Interviewer: A phenylalanine stands out from one of this target's helices, in the middle of the site. The target is an Lrp/AsnC ligand binding domain-containing protein from Paracoccaceae, and the binder is a 67-residue minibinder.

The target sequence: MQTVFVQIRCKPGTTYDVAFNIVLKEIHAELYSTSGEYDLLVKLIIPEGEDIGRYINERLCDVPGIERTLTTLTFKAF

The starting binder: SMSFEELKKFIIDTIDKVKNTPLSQEEKRELLRIAVLAAKKHTPKYTEGEGEIILSLVLELQKAVNQ

How does the binder meet that phenylalanine?

Designer: Every structure and outcome here is a computed prediction, with no binding experiment behind it. The ring is the target's F20, surrounded by V36, A39, K40 and T43 from the binder's second helix and L55 and V58 from its third. Nearby, the binder's K40 pairs with the target's D17, E48 and E52 hydrogen-bond to Y16, and L59 rests on L31 in a target strand.

Interviewer: Each step is compared with the best design so far, the parent. What happens with L32K+R33M+L37F+V58G?

Designer: The combination is predicted to destabilize the complex, and yields no reliable pose. The binder's L32, R33 and L37 only graze the target, whereas V58 lies against its F20 and V23. Glycine would remove that packing and loosen the helix, a plausible cause, though the four changes can't be separated.

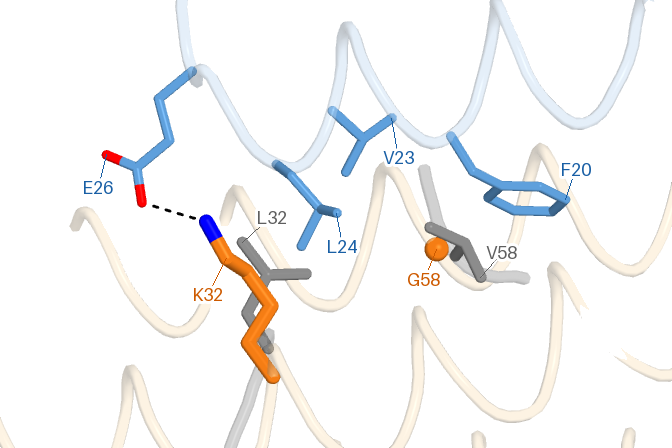
L32K and V58G near the target's F20, V23, L24 and E26, with old side chains gray, new ones orange and target residues blue. Only one of the repeated predictions is pictured each time, with dashes for its possible hydrogen bonds; the text counts only contacts that most of the models share.

Interviewer: And V36T, in the second helix?

Designer: It is predicted to stabilize the complex, and becomes the parent. Valine touches the target's F20 and L24; threonine, similarly shaped but carrying a hydroxyl, keeps both and adds V23. The binder's L37 also settles against L24, while E52 loses its packing on Y16 but makes a backbone hydrogen bond with it. I'd infer a subtly better seating of the helix.

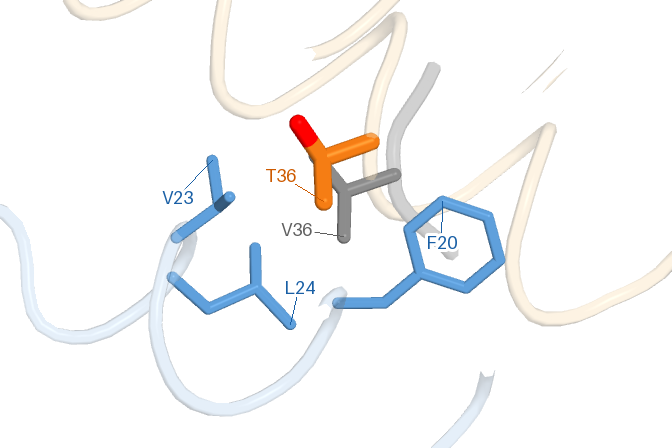
V36T beside the target's F20, V23 and L24.

Interviewer: What about L32G+R33K+L55Q+Q62E?

Designer: Strong destabilization is predicted, with no dependable pose. In the parent, the binder's L55 sits among the target's Y16, A19 and F20, while L32 and Q62 touch V23. Glycine removes a side chain, and glutamine and glutamate bring more polarity to a greasy surface. Any of these could contribute.

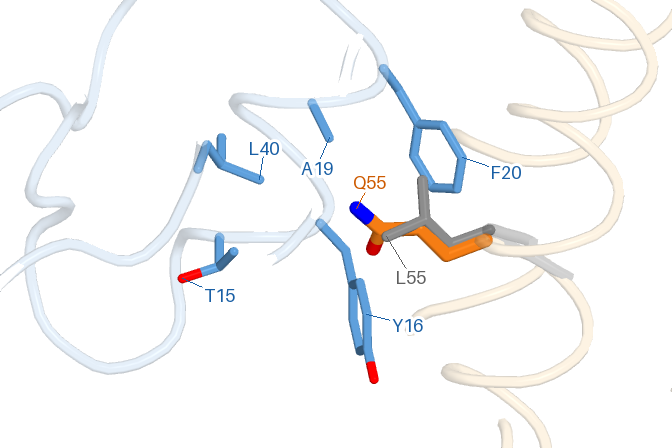
L55Q overlaid on the parent's pose, with the target's Y16, A19 and F20.

Interviewer: Take R29Y+T36K+L37Y+Q62L.

Designer: These are predicted to destabilize the complex severely, leaving no credible placement. One suspect is T36K, which puts a long, charged side chain where threonine nestles among the target's F20, V23 and L24. Tyrosine might also crowd L24, where the binder's L37 lies.

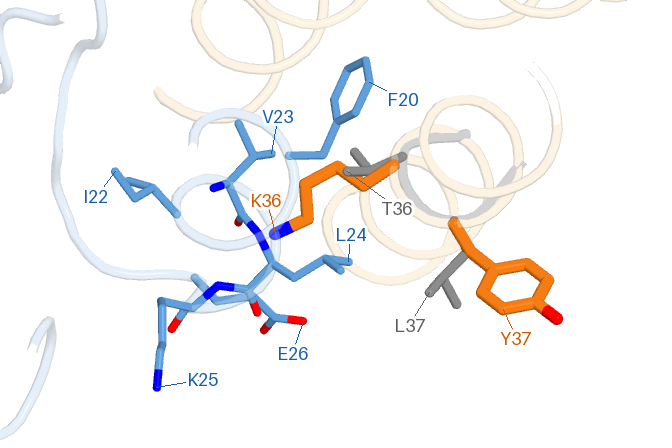
T36K and L37Y overlaid on the parent's pose, near the target's F20, V23 and L24.

Interviewer: How does the third helix take G51P+E52T+L55A+L59E?

Designer: The prediction is a far less stable complex, without a trustworthy pose. Proline can disrupt a helix, alanine gives up most of L55's reach toward the target's Y16, A19 and F20, and glutamate puts a charge beside its L31. Their individual shares are unknown.

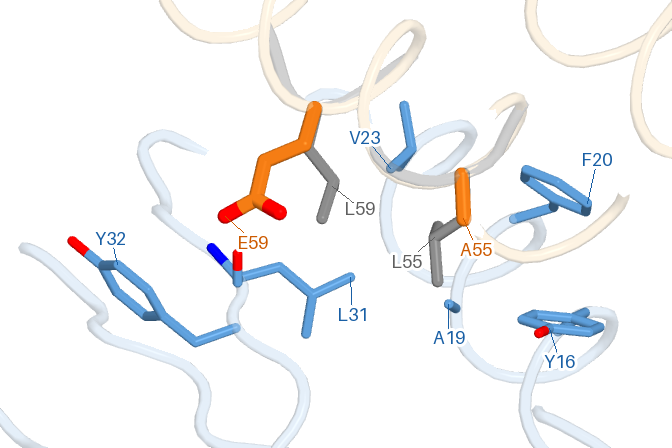
L55A and L59E overlaid on the parent's pose, near the target's Y16, A19, F20 and L31.

Interviewer: What does A39I do alone?

Designer: It is predicted to destabilize the complex greatly. The binder's A39 presses its methyl group against the target's F20, and with isoleucine no convincing pose emerges. The likely reading is that the helix passes too close to the ring for a larger, branched side chain.

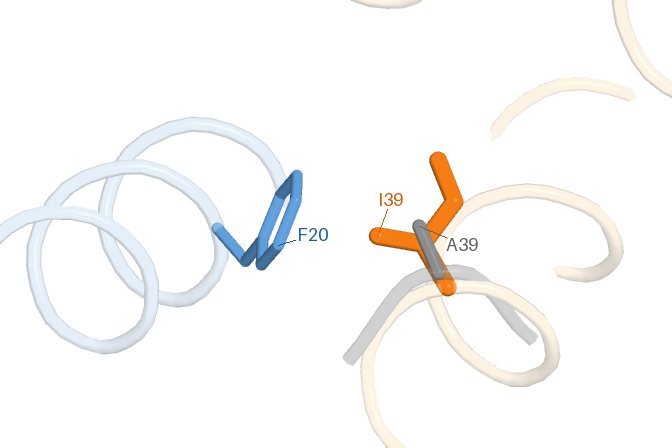
A39I overlaid on the parent's pose, beside the target's F20.

Interviewer: And the more flexible A39M?

Designer: Again a large predicted destabilization, with no reliable pose. Methionine is unbranched and suits helices, so the trouble beside the target's F20 seems to be volume more than shape.

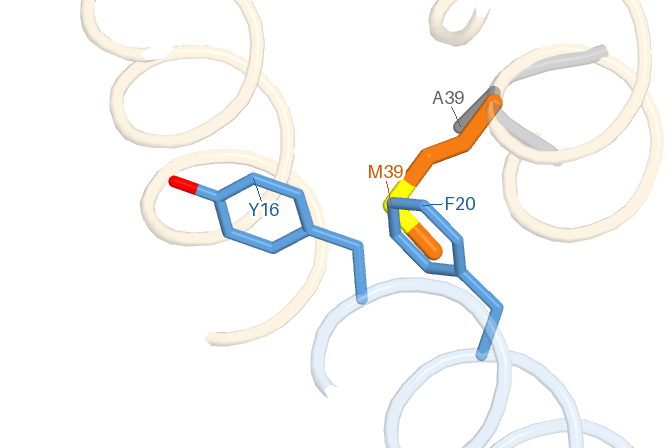
A39M overlaid on the parent's pose, with the target's Y16 and F20.

Interviewer: What about L59Y, facing the target's strand?

Designer: That change is predicted to destabilize the complex sharply. Leucine makes a nonpolar contact with the target's L31, while the tyrosine variant can't be placed with confidence. Its rigid ring may be too long, or its hydroxyl may lack a partner.

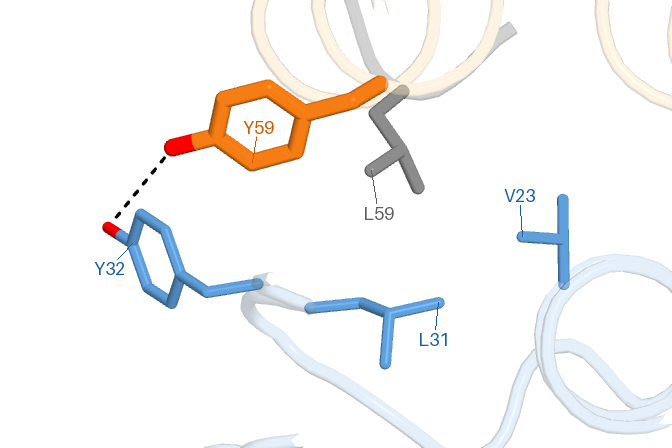
L59Y with the target's V23, L31 and Y32.

Interviewer: Consider T36I+K40Y+L55Y+Q62M.

Designer: A much less stable complex is predicted, with no firm pose. The binder's K40 pairs with the target's D17, hydrogen-bonds to N21 and lies along F20; tyrosine cannot keep the salt bridge. Positions 36 and 55 also grow around that same ring, so crowding is another possibility.

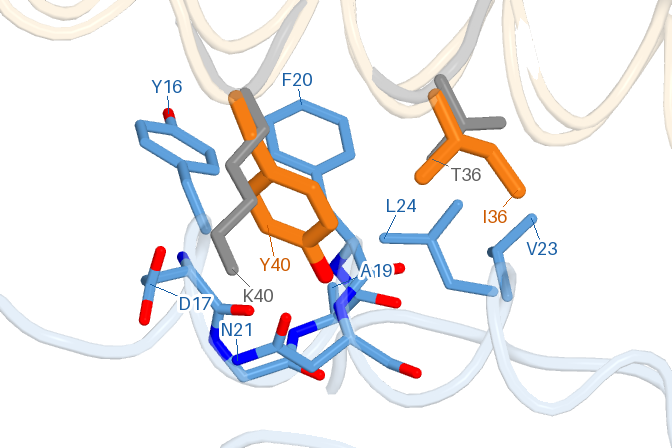
K40Y and T36I overlaid on the parent's pose, near the target's D17, F20, N21, V23 and L24.

Interviewer: And L55F by itself?

Designer: Predicted stability is essentially unchanged, so the parent stays. Phenylalanine keeps leucine's contacts with the target's Y16, A19 and F20 and reaches S33. Meanwhile the binder loses K40's salt bridge to D17, E48's backbone hydrogen bond with Y16 and V58's contact with V23. The ring fits, but gains and losses seem to cancel.

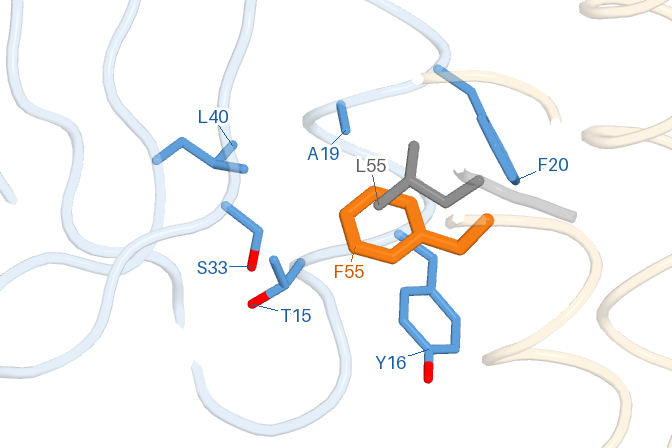
L55F among the target's Y16, A19, F20 and S33.

Interviewer: What does Y46M do in the binder's loop?

Designer: It is predicted to leave the complex about as stable, and isn't kept. Tyrosine has no lasting target contact, and methionine just brushes F20. The binder's T43 shifts from F20 to Y16 and D17, while I54 meets F20, a rearrangement without evident profit.

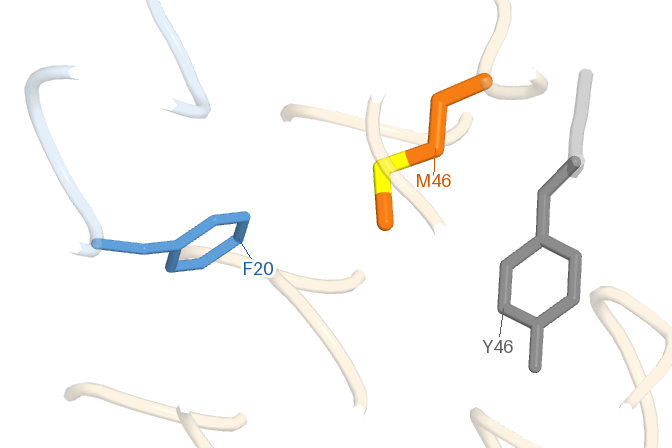
Y46M near the target's F20.

Interviewer: How about L32K+G51Y+E52A+V58I?

Designer: Together they are predicted to destabilize the complex heavily, despite some attractive contacts. The binder's K32 gains a salt bridge with the target's E26 and a hydrogen bond to V23's backbone. Y51 lies against Y16 and F20, and I58 keeps valine's partners. However, the backbone hydrogen bonds between Y16 and the binder's positions 48 and 52 both vanish. Perhaps the bulky tyrosine disturbs that end of the helix, but no change is isolated.

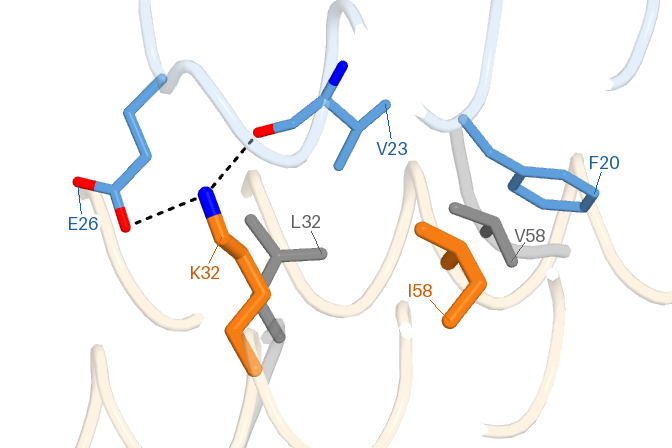
V58I and L32K with the target's F20, V23 and E26.

Interviewer: Back at position 39, what about the smaller step of A39V?

Designer: Valine too is predicted to destabilize the complex drastically, and gives no dependable pose. It adds only two methyl groups to alanine, which suggests very little spare room against the target's F20.

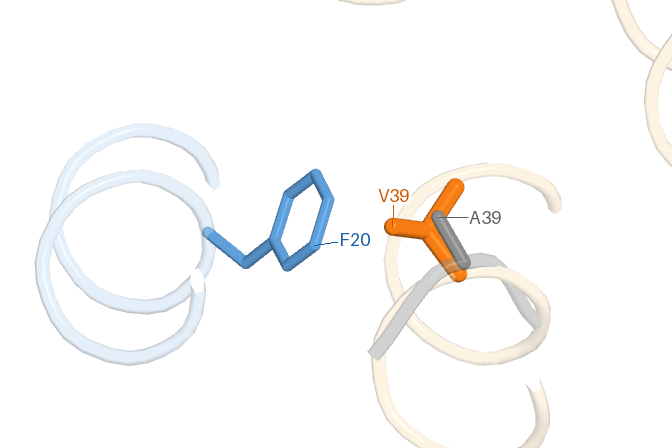
A39V overlaid on the parent's pose, beside the target's F20.

Interviewer: What happens with R33N, at the edge of the site?

Designer: It is predicted to destabilize the complex. Arginine skims the target's L24, and asparagine skims L24 and E26, so the contacts don't explain it. Asparagine's poorer fit in helices, or the loss of positive charge near E26, might matter.

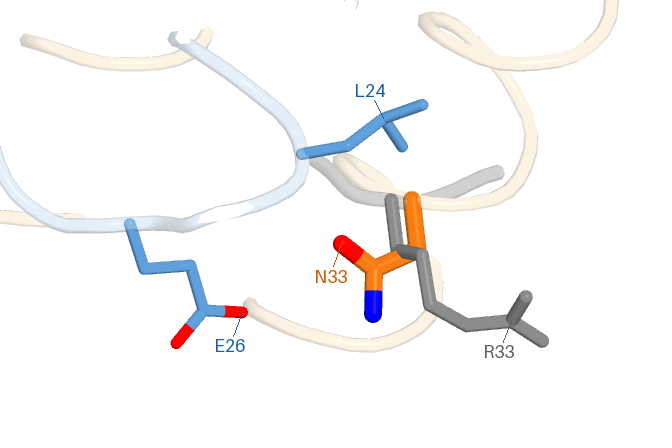
R33N near the target's L24 and E26.

Interviewer: And R33K?

Designer: No appreciable shift in stability is predicted, and arginine stays. Lysine grazes the same target residues as asparagine, although the binder's K40 loses D17 and L55 loses A19. That fits a preference for a long, positive, helix-friendly residue here.

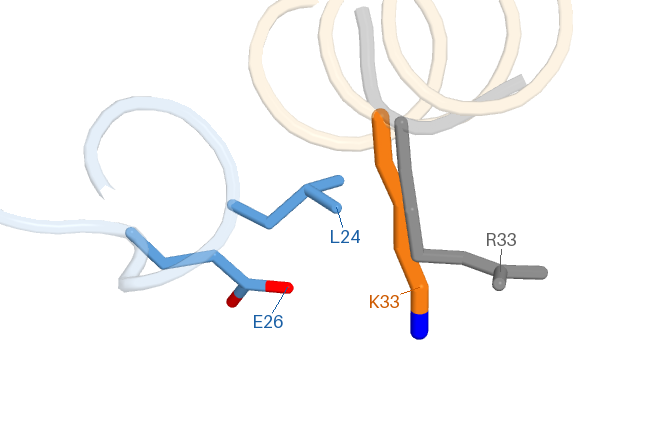
R33K near the target's L24 and E26.

Interviewer: What does A39L give?

Designer: A steep predicted loss of stability, and no believable pose. Leucine is hydrophobic and comfortable in helices, so its size, where alanine meets the target's F20, is again the probable obstacle.

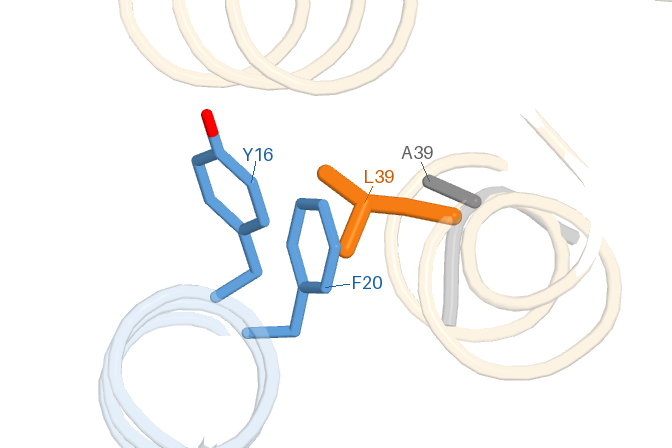
A39L overlaid on the parent's pose, with the target's Y16 and F20.

Interviewer: Take G49A+G51A+L55F+Q62F.

Designer: This set is predicted to stabilize the complex greatly, and becomes the parent. The binder's Q62 touches only the target's V23, whereas F62 spreads across V23, A29, E30 and L31. A51 rests against Y16, which glycine only grazes, and F55 contacts Y16, A19 and S33 but leaves F20. A49 makes no steady contact, though replacing glycines with alanines may steady the helix.

Elsewhere, the binder's L59 gains the target's Y32, and N66 forms a backbone hydrogen bond with H28. E48 gains a hydrogen bond to Y16 as the backbone bonds from E48 and E52 go, and K40's salt bridge is lost. L55F alone is neutral, so the benefit presumably needs some of the other changes.

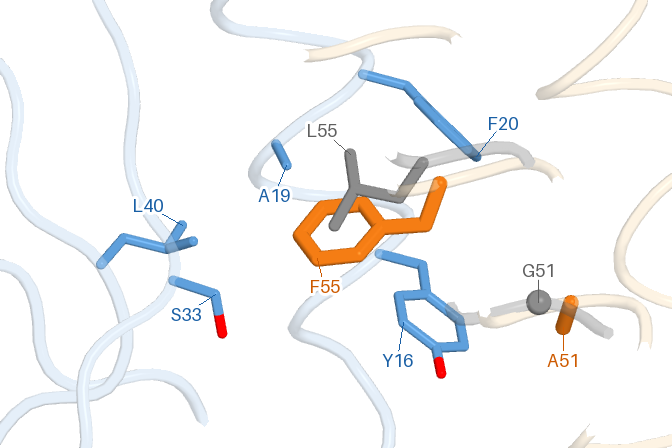
L55F and G51A with the target's Y16, A19, F20 and S33.

Interviewer: On that parent, what does A39R do?

Designer: It is predicted to destabilize the complex profoundly, with no reliable pose. Arginine brings bulk and charge to the spot where alanine touches the target's F20, and that gap appears no more forgiving in this parent.

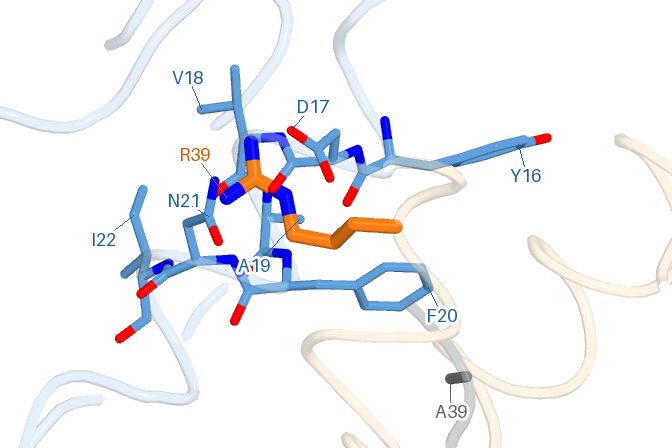
A39R overlaid on the parent's pose, near the target's Y16, D17, F20 and N21.

Interviewer: And T36V+K45S+A49G+F62Q?

Designer: Major destabilization of the complex is predicted. The binder's V36 keeps threonine's partners, and positions 45 and 49 stay clear of the target. Q62 retains only the target's V23, while L59 loses Y32, V58 loses V23 and N66 loses its backbone bond with H28. Regaining K40's salt bridge and F55's contact with F20 doesn't compensate. This points toward F62, though undoing T36 and A49 may count too.

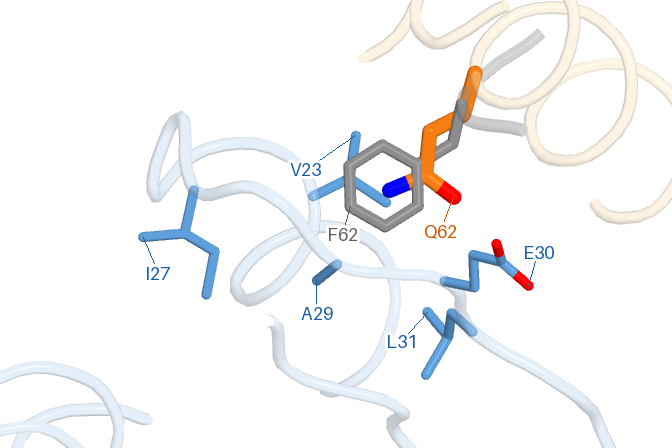
F62Q with the target's V23, A29, E30 and L31.

Interviewer: Which design comes out best overall?

Designer: The one carrying V36T+G49A+G51A+L55F+Q62F. It is predicted to form a far more stable complex than the start, with a confidently modelled interface.

Its sequence: SMSFEELKKFIIDTIDKVKNTPLSQEEKRELLRIATLAAKKHTPKYTEAEAEIIFSLVLELFKAVNQ

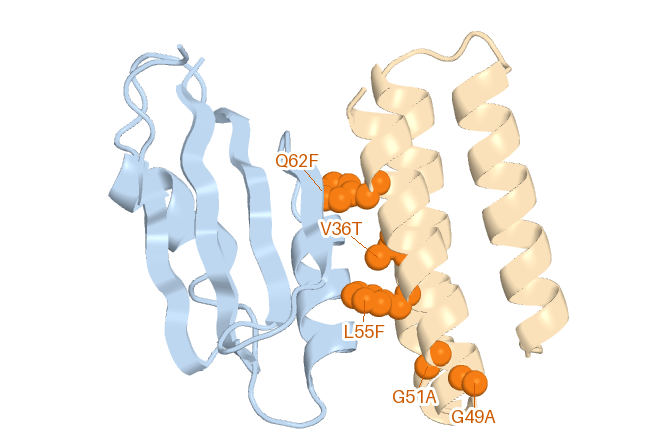
The whole final complex, with the target pale blue, the binder pale orange and side chains that differ from the start as orange spheres.

Interviewer: So what does this target want from a binder?

Designer: The predictions favor a close fit around the target's F20, V23 and L24. On the binder, that means alanine at 39, threonine over valine at 36, and the packing of L32, L37, K40, T43 and V58. The target's Y16 is met by a hydrogen-bonding E48, a small A51 and a hydrophobic residue at 55, where leucine or phenylalanine serves. Toward the target's strand, the favored design has leucine at 59 and phenylalanine at 62, with N66 hydrogen-bonding beyond them, though F62 and the third helix's new alanines are supported only in combination.

The predictions argue against anything larger than alanine at 39, tyrosine at 59 and asparagine at 33, and more tentatively against charges or glycines on the hydrophobic face. Salt bridges to the target's D17 or E26 appear to be no substitute for well-fitted nonpolar packing.